# Fitting a helical minibinder to a DUF1488 protein

The binder covers a patch of strands and loops on a DUF1488 domain-containing protein from Burkholderiaceae. Aromatic side chains make up much of this surface, alongside a methionine, several small residues and an arginine. All structures and binding outcomes described here are computed, and none is measured.

Target sequence: MPLPSIYLTAPMASTDSEIWFSAFGFGWGYAAYALTPDTLREHLGAADTSHRQLLLAFELNRQRILRAVALCPLPLDGERVTLLPSDL

Starting design, a 63-residue minibinder: SKEEILAEYLKTKDEMFRKIAELEKAIAEEEDEGILEELFSQEEQMGFESMKKLKVLRELLAQ

Folding the sequences together gives this model.
Amino acid sequence: MPLPSIYLTAPMASTDSEIWFSAFGFGWGYAAYALTPDTLREHLGAADTSHRQLLLAFELNRQRILRAVALCPLPLDGERVTLLPSDL
Amino acid sequence: SKEEILAEYLKTKDEMFRKIAELEKAIAEEEDEGILEELFSQEEQMGFESMKKLKVLRELLAQ
């Protein structure tokens, strides 16, 4: 299935070591997301939970994360959605 | 007119891309976690607002 043109914004490591990012697409919407340090370590290859390693793991898996976002329903209330390992 | 609505749609789309690029450059260069969280919040607020406006303009074009 072709995906709509969805873009991921640059990720940011929060003070709780979550990776926050957003996704948007014209005709789709705008949504805020998070990945936990456990998901980044256990499923996306982060070597530890330092912000550097979490951000690196995000960048190395950007296409996989984009696909997961595109397959999830668009969140309706603007709250940040935590992606689970089952979404990836 | 529909021509004016389309022009505003395209302008809003272009402005959103530009503002996101500017904010992401600022985020990439910033090291203070408090400032980073504020910049990220500004990006999200602008993104939600822009998409809401774009949705309204698309609905007007479809009438």
């Amino acid at each position: 299935m072709p995906l709509p043109s969805i873009y991921l914004t640059a990720p940011m490591a929060s003070t709780d070591s979550e990776i926050w990012f957003s996704a948007f697409g014209f005709g789709w919407g705008y949504a805020a997301y998070a990945l936990t340090p456990d998901t980044l370590r256990e499923h996306l290859g982060a070597a530890d939970t330092s912000h550097r390693q979490l951000l690196l793991a995000f960048e190395l898996n950007r296409q996989r994360i984009l696909r997961a976002v595109a397959l999830c329903p668009l969140p309706l209330d603007g709250e940040r959605v935590t992606l689970l390992p089952s979404d990836l | 007119s529909k021509e004016e609505i389309l022009a505003e749609y395209l302008k809003t789309k272009d402005e959103m891309f530009r503002k996101i690029a500017e904010l992401e450059k600022a985020i990439a260069e910033e090291e203070d976690e408090g400032i980073l969280e504020e910049l990220f919040s500004q990006e999200e607020q602008m993104g939600f607002e822009s998409m809401k406006k774009l949705k309204v303009l698309r609905e007007l074009l479809a009438q």

Two binder helices meet the target. On helix 1, K13, M16, F17 and I20 gather around the target's F24 and F26, while E24 forms a hydrogen bond to the backbone of target A10. On helix 2, L36, E37 and F40 lie over the target's M12, E44 pairs with target R80, and F48, M51 and L54 cover the region around target F26 and Y30. Each step makes a change to the best design so far and is judged against it.

## The middle of helix 2 and the aromatic patch

The first step, E43D, leaves the design about as likely to bind, by the model. Glutamate rests against the target's T9, whereas the shorter aspartate only grazes target Y30. Elsewhere, binder E33 gains a hydrogen bond to target H51 and binder E24 loses its bond to target A10, among other shifts that may cancel out. The change is not kept.

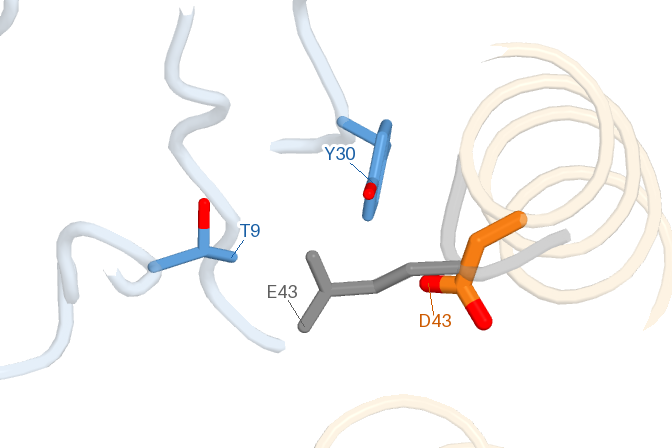
E43D with target T9 and Y30, showing the old side chain in gray, the new one in orange and target residues in blue. The close-ups each come from a single predicted structure, whose polar contacts are dashed; some don't hold up in repeat predictions, and the text doesn't count them.

With E43I, the predicted chance of binding is also much the same. The branched, nonpolar isoleucine gives up target T9 and scarcely reaches target Y30, while binder E37 gains contact with target W20. Removing the charge at position 43 does not seem to be enough, and the starting design stands.

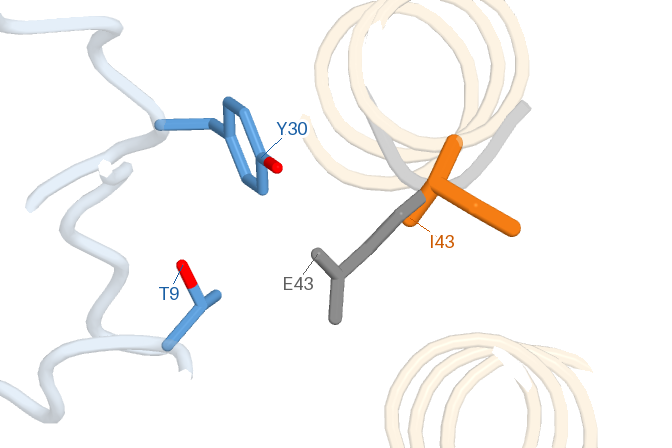
E43I beside the target's T9 and Y30.

M51Y makes the design less likely to bind, by the model. This helix 2 methionine nestles among the target's F24, F26, G29 and Y30. The tyrosine variant cannot be placed reliably, so its contacts are unknown, but a rigid ring may fit poorly where a flexible chain can bend. Methionine stays.

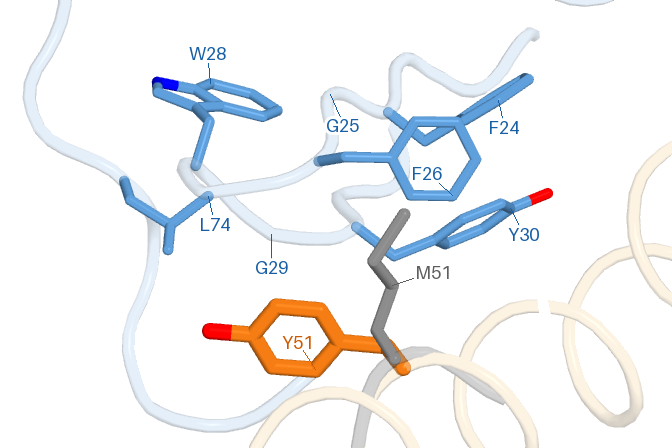
M51Y laid onto the earlier design's pose, with target F24, F26, G29 and Y30 among the residues drawn.

E43M gives a design that the model finds far more likely to bind. Methionine lies against the target's T9, just as glutamate does, so the contacts alone do not explain the gain. One reading is that it reaches T9 without bringing a charge into the interface, a combination that glutamate, aspartate and isoleucine all lack. This becomes the best design so far.

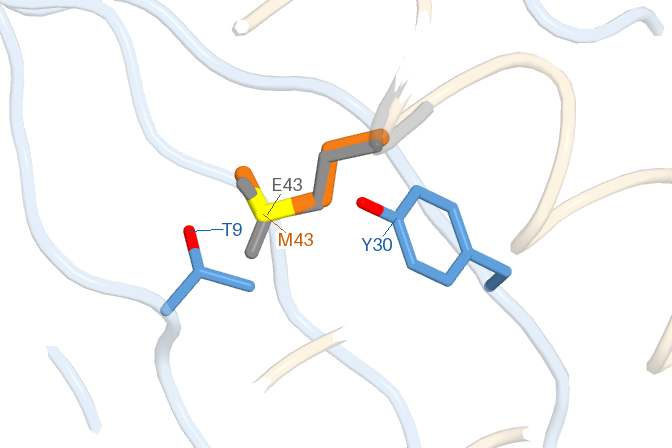
E43M near target T9 and Y30.

Adding E44D makes binding more likely again, by the model. In the design carrying M43, binder E44 hydrogen-bonds to target S22, leans on target Y30 and forms a salt bridge with target R80. Aspartate preserves all of this and adds a hydrogen bond to Y30, while binder F40 comes into contact with R80. The shorter side chain probably holds its carboxylate in a better position among these polar partners. D44 is carried forward with M43.

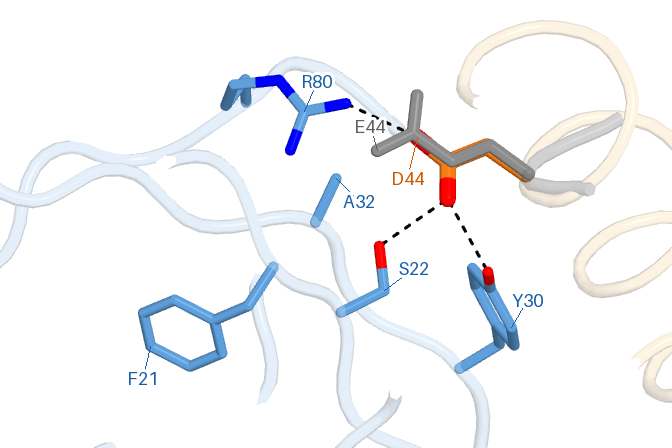
E44D among the target's F21, S22, Y30, A32 and R80.

After S41R, the modelled likelihood of binding hardly moves. Serine has no lasting contact with the target, and arginine reaches target W20. Although arginine often lies well against an aromatic ring, the added contact brings no clear benefit here, and serine is retained.

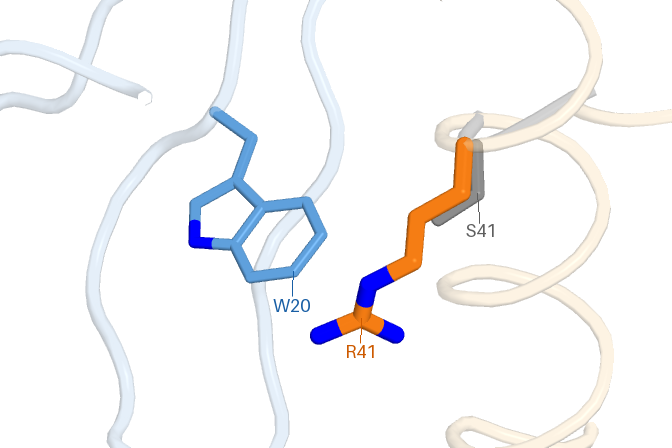
S41R next to target W20.

The model rates M51H as less likely to bind. Methionine now touches the target's F24, G25, F26, G29 and Y30, and of these histidine keeps only G29. Together with the tyrosine result, this suggests that the site prefers a pliable nonpolar chain to a ring bearing polar atoms. The change is dropped.

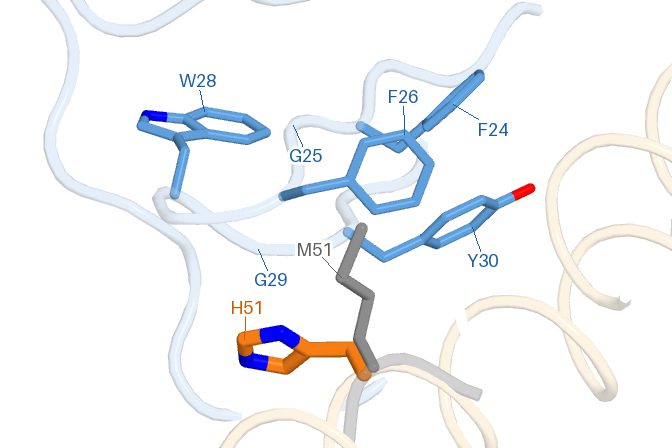
Binder change M51H with target F24, G25, F26, W28, G29 and Y30.

## The start of helix 2

E33T is neither more nor less likely to bind, by the model. Glutamate touches the target's T15, and threonine touches both S14 and T15. The position appears to need neither a long side chain nor a negative charge, and E33 remains.

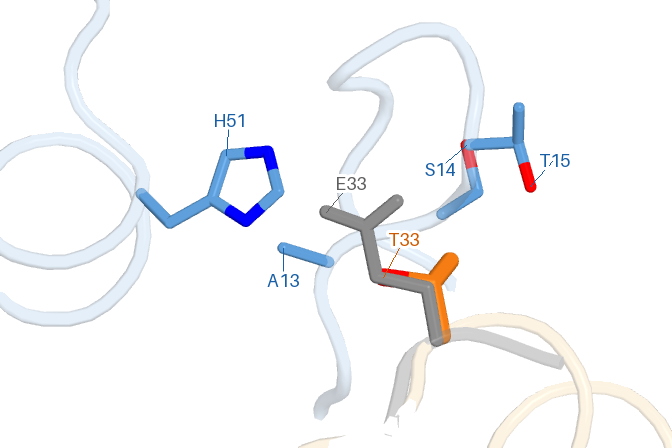
E33T with the target's A13, S14, T15 and H51.

One helical turn along, E37N lowers the predicted likelihood of binding. Glutamate lies against target M12, T15 and W20 and hydrogen-bonds to both the backbone and the side chain of T15. Asparagine loses those bonds and merely brushes M12 and W20. Being shorter and neutral, it probably cannot replace the carboxylate at that distance, so E37 stays.

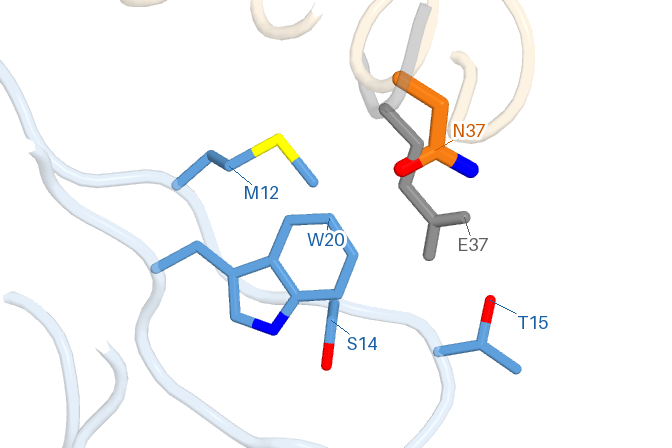
E37N facing target M12, S14, T15 and W20.

## Around the target's F24, F26 and Y30

With G47V, the design is far less likely to bind, by the model. This helix 2 glycine makes only glancing contact with the target's Y30, and the valine variant yields no dependable arrangement of the complex. A plausible inference is that the absence of a side chain lets the helix sit close to the target, and that a branched one wedges the surfaces apart. Glycine is kept.

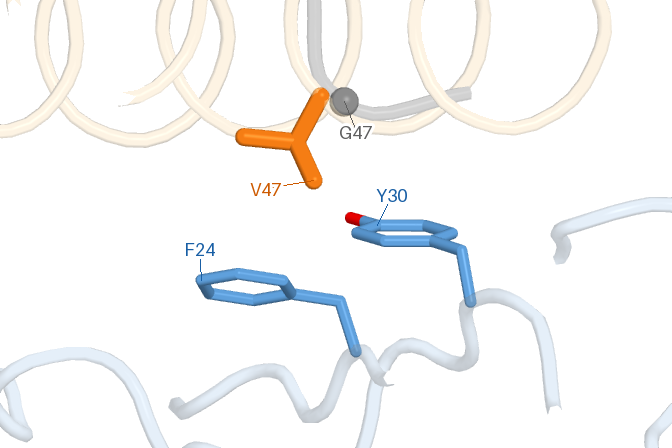
G47V with target F24 and Y30.

On helix 1, I20V leaves the computed chance of binding about level. Both side chains rest on the target's F24. Target Y7 loses its contact with binder F17 but gains a hydrogen bond with binder E24. The site seems to tolerate a slightly smaller aliphatic residue, though the best design so far keeps isoleucine.

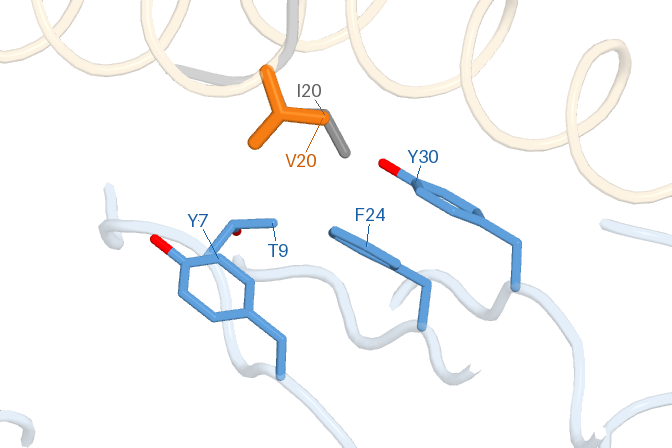
I20V among the target's Y7, T9, F24 and Y30.

M16G makes binding less likely in the model. Methionine spans target F24, F26 and Y30, whereas glycine holds no consistent contact. Binder F17 also loses target Y7 and binder M51 loses target G25, although binder R58 gains a hydrogen bond to the backbone of target F26. Lost nonpolar packing is the likely cost, and glycine may also loosen helix 1. The change is set aside.

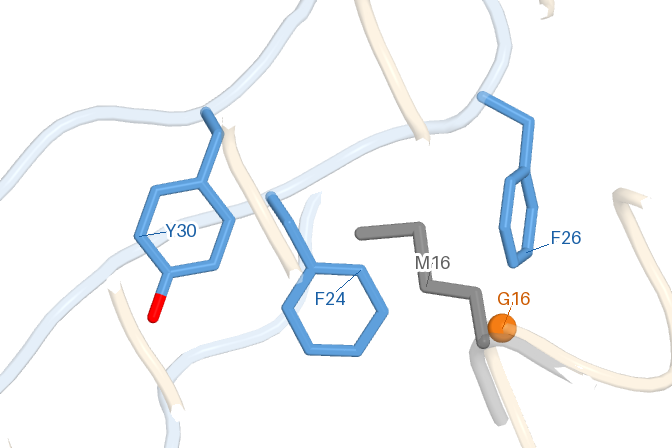
M16G opposite target F24, F26 and Y30.

At the same position, M16W is about as likely to bind as the best design so far, by the model. Tryptophan covers the same target rings as methionine. Binder I20 picks up target T9 and binder R58 picks up target G27, while binder M51 loses target G25. Position 16 thus seems to need hydrophobic bulk more than one exact shape. Methionine remains.

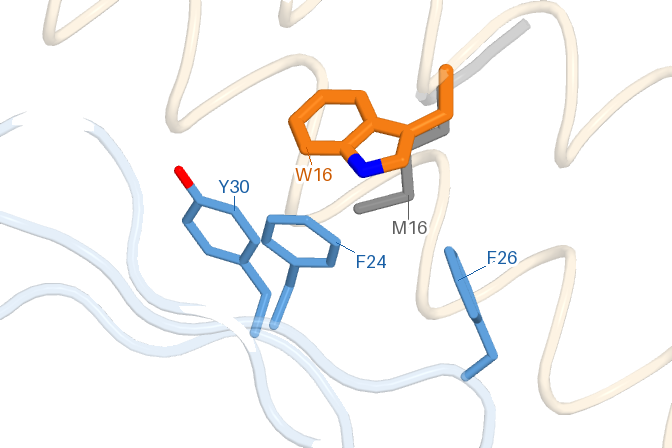
M16W opposite target F24, F26 and Y30.

K13R makes little difference to how likely the design is to bind, as modelled. Lysine and arginine both lie against the target's F26, presumably because each offers the ring a long hydrocarbon stem. Lysine stays on helix 1.

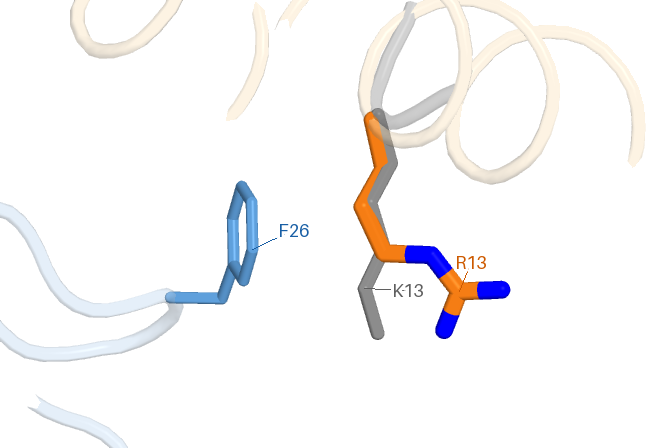
K13R beside target F26.

Across on helix 2, L54V also leaves the predicted odds of binding essentially unchanged. Valine is shorter than leucine but still reaches the target's F26, which may be all this position needs to do. Leucine is retained.

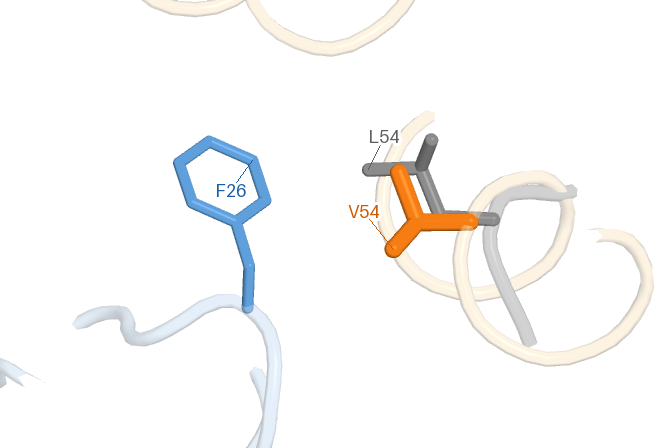
L54V beside target F26.

## The strands bearing target M12 and F24

By the model, L36R is more likely to bind. Arginine keeps the contact that this helix 2 leucine makes with the target's M12, and binder I27 on helix 1 now meets M12 as well. The arginine stem may supply the nonpolar contact while its charged tip stays in water, with fuller enclosure of M12 perhaps explaining the gain. No new salt bridge to the target appears. R36 joins M43 and D44 in the best design so far.

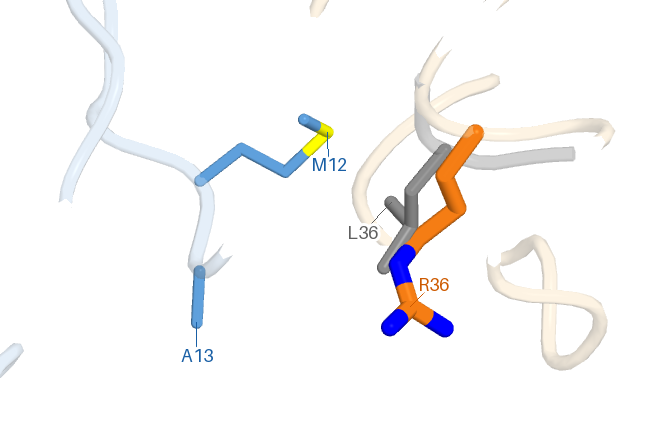
L36R with the target's M12 and A13.

I20F leaves the design less likely to bind, according to the model. Phenylalanine keeps isoleucine's contact with target F24 and extends to target Y30, and binder R36 gains a hydrogen bond to the backbone of target A13. However, binder M16 loses Y30 and binder F17 loses target Y7. Since valine is tolerated here, the larger ring probably crowds its helix 1 neighbours. Isoleucine is kept.

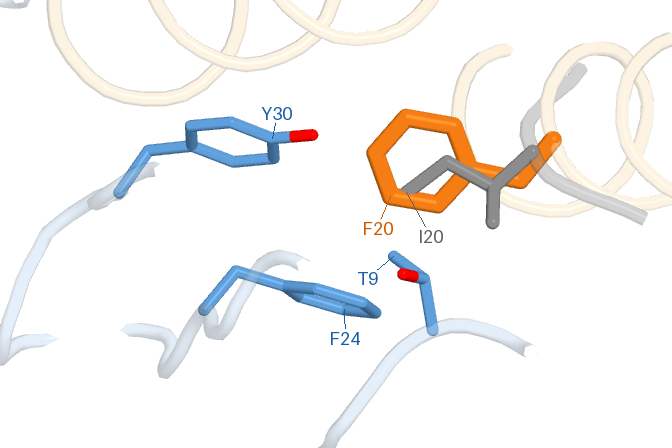
I20F among target T9, F24 and Y30.

## The whole interface

The best design overall is L36R+E43M+E44D, which the model finds far more likely to bind than the starting design. Its interface is predicted with confidence.

Final sequence: SKEEILAEYLKTKDEMFRKIAELEKAIAEEEDEGIREELFSQMDQMGFESMKKLKVLRELLAQ

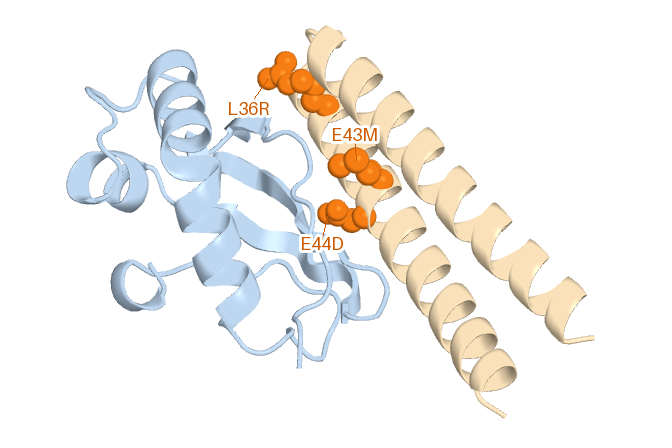
The final complex, with the target in pale blue, the binder in pale orange and the side chains of L36R+E43M+E44D as orange spheres.

The predictions favor a binder that fits nonpolar side chains closely around the target's F24, F26 and Y30. That means a flexible methionine at binder position 51, a large hydrophobic residue at 16, a compact aliphatic one at 20 and glycine at 47. The binder's F17, F40 and F48 also lie against the target, and its E24 bonds to the target backbone, although no step tests these directly.

Along helix 2, the predictions favor acids of particular lengths: glutamate at 37 to reach target T15, and aspartate at 44 to engage target S22, Y30 and R80. They also prefer methionine at 43 against target T9 and arginine at 36 against target M12. Binder positions 13, 33, 41 and 54 accept the alternatives tried without clear gain. The changes to avoid, by the model, are tyrosine or histidine at 51, phenylalanine at 20, glycine at 16, asparagine at 37 and, above all, valine at 47.